# Fitting a minibinder to the strands and loops of GL18547

A protein surface made of strands and loops poses a double chemical problem. Its exposed backbone needs hydrogen-bond partners to replace the water that a binder pushes aside, while its mixture of oily, aromatic and charged side chains needs neighbors of suitable shape and polarity. This site on GL18547, from Drosophila persimilis, presented both demands.

Target sequence: MDKLHAITKSRPQELYVHLEDFDGRTRYAKYNEIIIESENDSYRMSRLGSFSGDAGDSMHKCRNQKFTTYDRDNDSWKKGNCATERRGPWWHQSCGDSNLFGLYVRGTVSGMKWNGVTWDSYRNDYSNKIIQMMVRPI

The starting design was a 63-residue minibinder that met the target with strands, loops and a helix.

Starting binder sequence: LFLQIYLDDDGDLDYRLGEPEEELEGFISIKEDENDNLIVVESESEVKKVFEIQKKINKKRLQ

Folding the sequences together gives this model.
């Protein structure tokens, strides 16, 4: 996280998310800026710029959210921890529409609702085969 | 680097280095480390280490 913070603070970065499902379909989401704050601000996503792409916008709820993990509950869900509920660290709200570091499971699995590698604007509660989160200087 | 981690047809976790189109040159991939932090993958020498960490994480979370 500290290196991501340093990279996004030193120079504007664009965010690209590549998706591939188990049917061989590929989609993408692009945000024209991303800024992640320091550990002192719990790696808050203070900036997520304009969306484009054919995957839909599943990160709109991540704006201004702090980074939540199994042992660091920084989400907006007062009754629990989204990272333990969704089985993945993320900029959870309460909780949200994406979970790129969730379980590697195939598609939709009973008893694992939203626990997979998901991007709900593309396919709700569907764990994709490949999701790549990537950054590049503008 | 385009480090792609995926389930294979047998249900096992595997990896490959993707070959990005020209428009995607210069992008670096973000993956997890063992401490629930995110890291960047900058070189091929890191790939096997990152993959082995991901296998361990996924196995632990499935329990």
């Amino acid at each position: 996280m500290d290196k991501l913070h340093a990279i996004t603070k030193s120079r504007p970065q664009e965010l690209y998310v590549h998706l591939e499902d188990f049917d061989g379909r590929t989609r993408y989401a692009k945000y024209n800026e991303i800024i992640i704050e320091s550990e002192n601000d719990s790696y808050r996503m203070s900036r997520l710029g304009s969306f484009s792409g054919d995957a839909g916008d599943s990160m709109h709820k991540c704006r201004n959210q702090k980074f939540t993990t199994y042992d660091r509950d920084n989400d907006s869900w007062k009754k629990g921890n989204c990272a333990t509920e969704r089985r993945g660290p993320w900029w959870h709200q309460s909780c949200g529409d994406s979970n790129l570091f969730g379980l590697y499971v195939r598609g939709t699995v009973s008893g694992m609702k939203w626990n997979g590698v998901t991007w709900d604007s593309y396919r709700n509660d569907y764990s994709n085969k490949i999701i790549q989160m990537m950054v590049r200087p503008i | 680097l385009f480090l792609q981690i995926y389930l294979d047809d047998d249900g096992d976790l595997d990896y490959r280095l993707g070959e990005p189109e020209e428009e995607l040159e210069g992008f670096i991939s973000i993956k997890e480390d063992e401490n629930d932090n995110l890291i960047v993958v900058e070189s091929e020498s890191e790939v096997k280490k990152v993959f082995e960490i991901q296998k361990k994480i996924n196995k632990k979370r499935l329990q």

Nothing was measured at the bench; all structures and effects on binding are a model's predictions. A script chose the mutations, and each mutant was compared with the best design up to that point, called the parent.

## 1. E32→V

E32→V was predicted to improve binding, and the mutant became the parent. In the binder's third strand, the glutamate had rested against the target's P89 and F101, nonpolar company for a charged group. Valine kept those neighbors and added target F67, so a small hydrophobic side chain probably suited the patch better. Nearby contacts shifted too, with the backbones of binder N35 and D36 gaining hydrogen bonds to target R72.

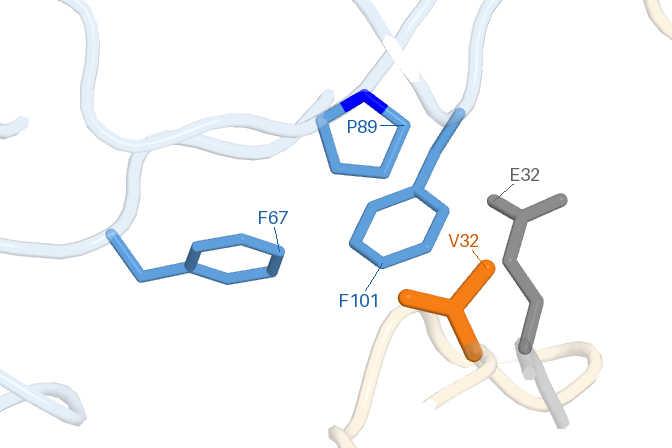
Binder E32→V, with the old side chain in gray, the new one in orange, and target F67, P89 and F101 in blue. These views use one predicted model apiece and draw its polar contacts as dashes; only those that persist from model to model count as bonds in the text.

## 2. S29→Q

The S29→Q mutant outperformed its parent in silico and was carried forward. Serine, also in the third strand, had only grazed target M133 and M134. The longer glutamine lay against target Q132 and M134, and that extra reach plausibly explains the gain. Target Q132 also acquired a hydrogen bond to the backbone of binder L3, while losing its packing against binder Q4.

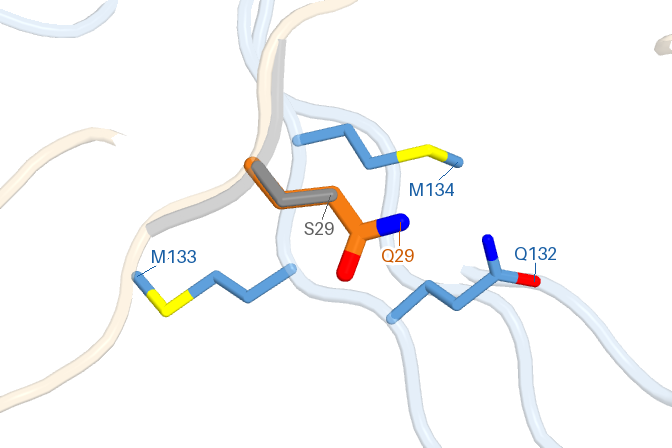
Binder S29→Q beside target Q132, M133 and M134.

## 3. F27→V

F27→V was computed to be unfavorable, so the parent stayed. From a binder loop, the phenylalanine had spread across target E14, Y16, M134, V135 and R136. Valine reached only M134 and R136, and the backbone of binder E25 lost its hydrogen bond to R136. A short, branched side chain apparently could not cover the surface as a flat ring had.

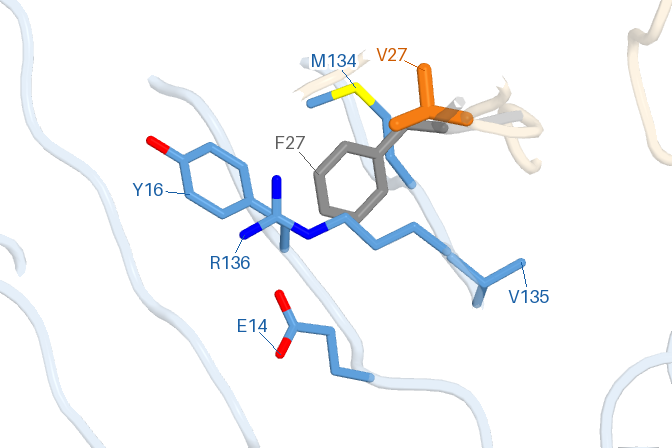
Binder F27→V with target E14, Y16, M134, V135 and R136.

## 4. L38→R

L38→R was predicted to impair binding severely and was discarded. In the binder's fourth strand, leucine had nestled among target L4, Y43, F67, W91 and F101. The mutant could not be placed reliably on the target, so its contacts are unknown. A likely cause is the cost of putting a long, charged side chain into a hydrophobic pocket.

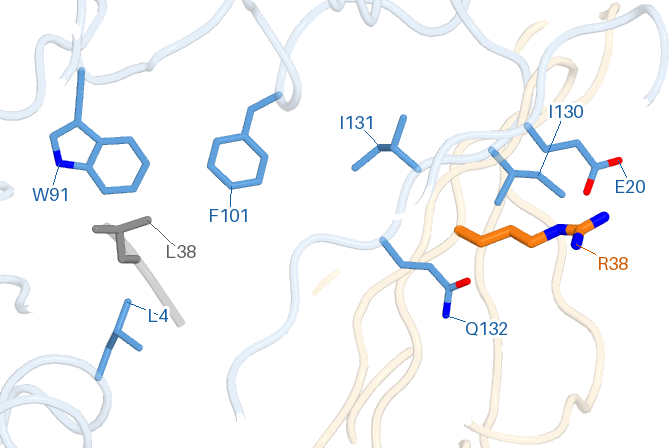
The L38→R mutant laid onto the parent's pose, with target residues including L4, W91 and F101.

## 5. F27→W

F27→W left predicted binding about the same and was not kept. Tryptophan covered the same target residues as phenylalanine, including E14 and Y16, which suggests that either aromatic ring could span this surface. The added bulk found no new partner, and the neighboring binder residues L24 and E25 lost their contacts with target Y16 and R136, respectively.

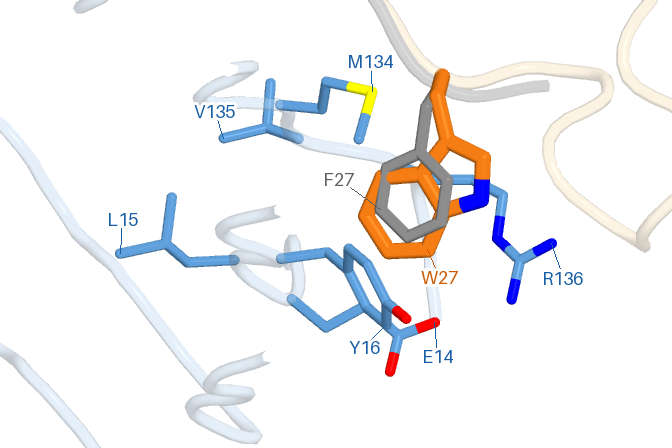
Binder F27→W amid target E14, L15, Y16, M134, V135 and R136.

## 6. L24→W

The L24→W mutant performed on a par with the parent in silico, and leucine was retained. This binder loop residue had leaned on target Y16, and tryptophan extended the contact to H18. Touching more of the target did not, by itself, make a better design.

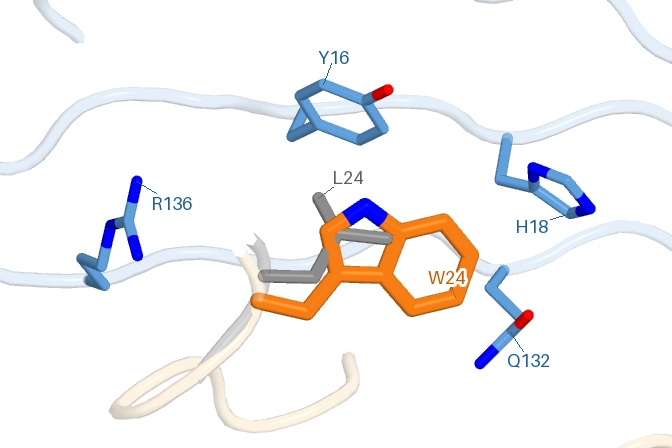
Binder L24→W near target Y16, H18, Q132 and R136.

## 7. E25→K and N37→K

Together, E25→K and N37→K were computed to be favorable, and both entered the parent. In the binder's fourth strand, N37 had hydrogen-bonded to target R72, whereas lysine lay against target E39 and formed a salt bridge with it. At binder loop position 25, the backbone hydrogen bond to target R136 persisted. The new charge pair is an appealing explanation, but the mutations arrived together, so neither can take the credit alone.

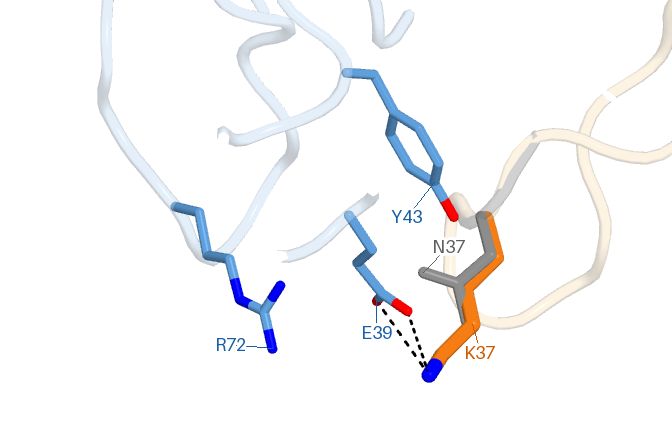
Binder N37→K with target E39, Y43 and R72.

## 8. K25→E and N58→T

The mutant carrying K25→E and N58→T underperformed in silico and was dropped. In the binder's helix, N58 had packed against target Y104 and hydrogen-bonded to its backbone. Threonine lost that bond and scarcely reached the tyrosine. Binder position 25 kept its backbone bond to target R136. The lost helix contact, the restored negative charge, or both could have been responsible.

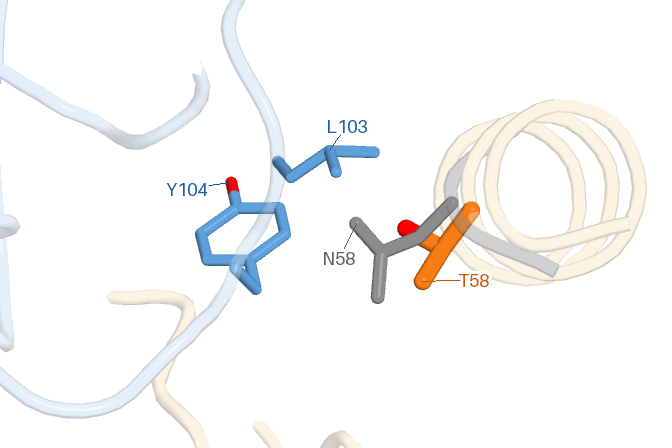
Binder N58→T beside target L103 and Y104.

## 9. L13→M

L13→M was computed to be neutral, leaving the parent unchanged. Leucine in the binder's second strand had touched target Y104, and methionine did likewise. The two are similar in size and both nonpolar, so the tyrosine seemed to accept either.

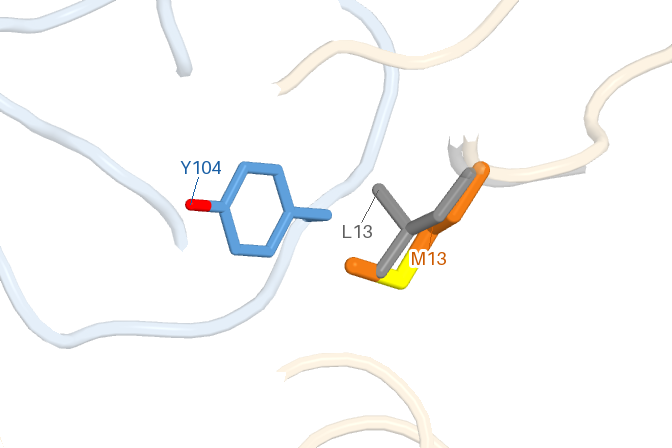
Binder L13→M next to target Y104.

## 10. K25→Q

K25→Q was predicted to impair binding, and lysine stayed. Either residue hydrogen-bonded to target R136 through the binder's backbone, so the contacts do not explain the difference. Because this mutation came alone, it did show a computed preference for lysine over glutamine, perhaps through longer-range electrostatics.

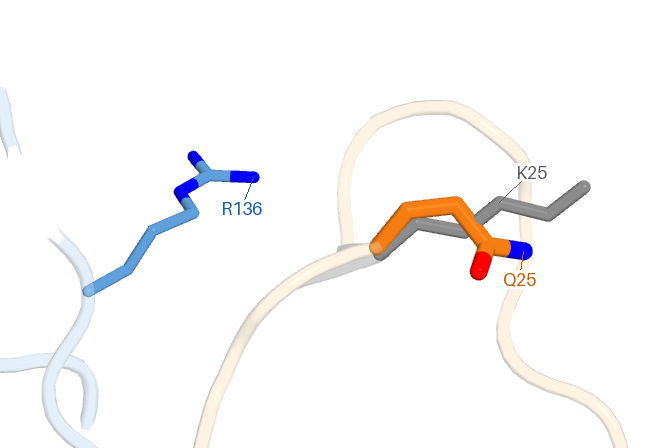
Binder K25→Q next to target R136.

## 11. F27→Q

The F27→Q mutant underperformed by a wide margin in silico and was rejected. Like valine, glutamine held on to target M134 and R136 but gave up E14, Y16 and V135. The backbone bond from binder K25 to target R136 also vanished, and a salt bridge gained between binder R16 and target E20 did not compensate. A polar amide probably made an even poorer substitute for the ring than a small hydrocarbon had.

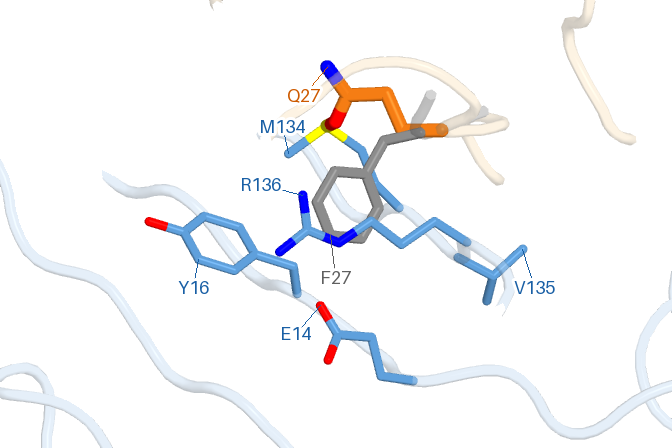
Binder F27→Q with target E14, Y16, M134, V135 and R136.

## 12. L38→V

L38→V was computed to be strongly unfavorable and was not adopted. Valine still touched target L4 and F67, and gained packing and a backbone hydrogen bond with M1, but it lost Y43, W91 and F101. Binder V32 also lost its packing against target F67 and P89, as did binder K37 against target E39. Being hydrophobic was apparently not enough: the pocket seemed to need leucine's length and shape.

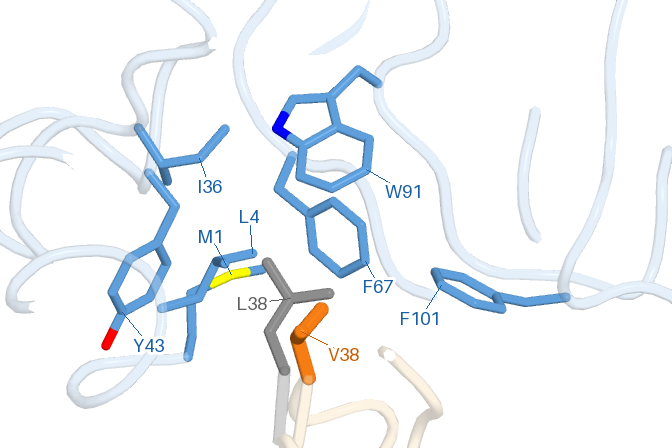
Binder L38→V among target M1, L4, I36, Y43, F67, W91 and F101.

## 13. D8→N and F27→L

Combining D8→N with F27→L was predicted to impair binding, and neither was kept. Position 8, in the binder's first strand, retained its backbone hydrogen bond to target R106. Leucine at binder position 27 lost target E14, Y16 and V135, just as valine and glutamine had. That pattern points toward the missing ring, although a contribution from D8→N cannot be excluded.

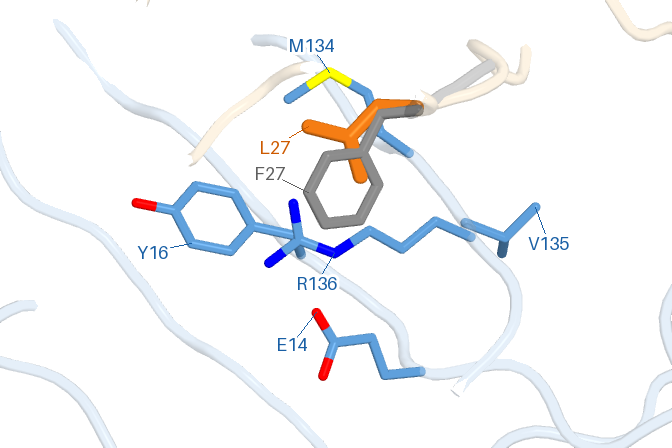
Binder F27→L with target E14, Y16, M134, V135 and R136.

## 14. L7→H

The L7→H mutant underperformed in silico and was set aside. From the binder's first strand, leucine had contacted target F22, Y104, V105 and R106. Histidine kept all but Y104, and binder R61 lost touch with target L103. The rigid, more polar ring may have fitted this largely nonpolar patch less well.

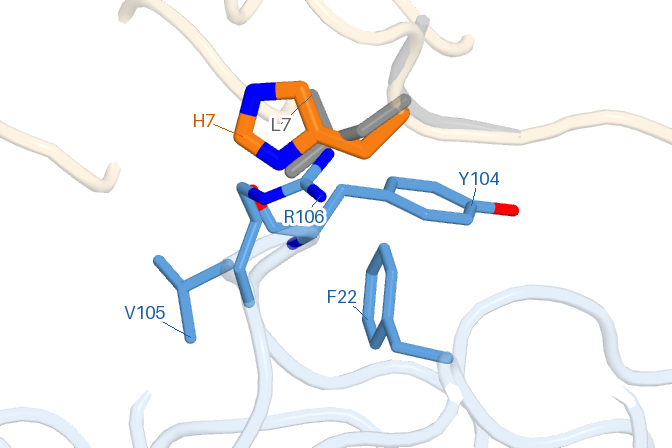
Binder L7→H near target F22, Y104, V105 and R106.

## 15. L24→F

L24→F made no appreciable difference to predicted binding, so the parent stood. Phenylalanine rested on target Y16 as leucine had. Taken with the tryptophan mutant, this suggests that the binder's position 24 tolerated several large hydrophobic side chains without rewarding an aromatic one.

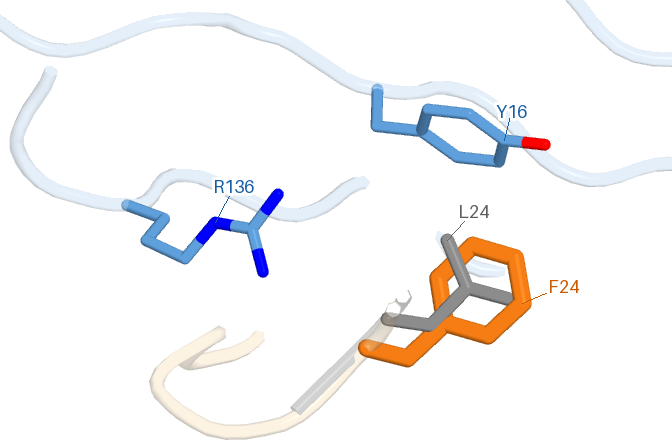
Binder L24→F beside target Y16 and R136.

## 16. N58→Q

N58→Q was predicted to improve binding and was kept. Like asparagine, glutamine reached from the binder's helix to pack against target Y104 and hydrogen-bond to its backbone. Binder R61 lost its contact with target L103, so the contacts offer no clear reason for the gain. The extra methylene may have let the amide bond in a more relaxed geometry.

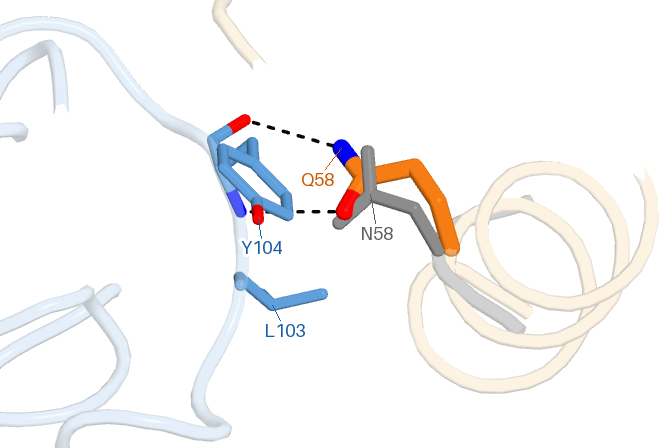
Binder N58→Q beside target L103 and Y104.

## The resulting design

The best design was mutant 16, which carried E25→K, S29→Q, E32→V, N37→K and N58→Q. It far outperformed the starting design in silico, and its interface was predicted with confidence.

Final binder sequence: LFLQIYLDDDGDLDYRLGEPEEELKGFIQIKVDENDKLIVVESESEVKKVFEIQKKIQKKRLQ

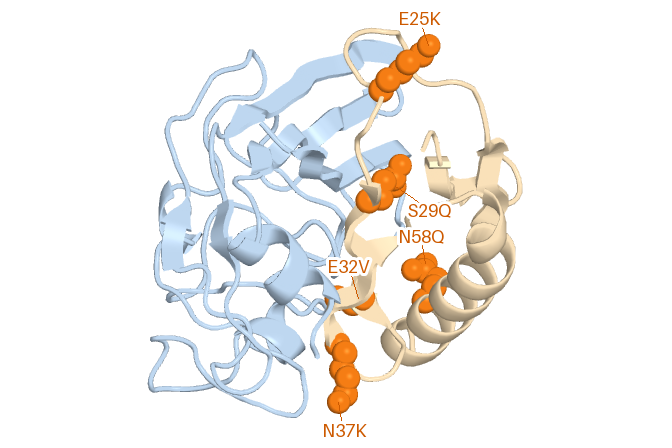
The whole final complex, with the target in pale blue, the binder in pale orange, and side chains that differ from the start as orange spheres.

## What this target wants from a binder

The predictions favor well-fitted hydrophobic side chains arranged around a strand pairing, in which the backbones of binder I28 and I30 bond to target V135 and M133. Binder position 38 is best served by leucine, reaching the target's Y43, W91 and F101. Position 27 calls for an aromatic ring, phenylalanine or tryptophan, spanning from target E14 and Y16 to M134 and R136. Valine is preferred to glutamate at binder position 32, and leucine to histidine at 7.

Among the binder's polar residues, the predictions favor reach: glutamine at 29 against target Q132 and M134, and glutamine at 58 for the backbone of target Y104. Lysines at binder positions 25 and 37 are favored as a pair, with the latter opposite target E39.

The changes to avoid in the binder are arginine or valine at 38, loss of the ring at 27, especially to glutamine, and probably loss of the positive charge at 25. Positions 13 and 24 accepted the hydrophobic alternatives tried, but with no predicted gain.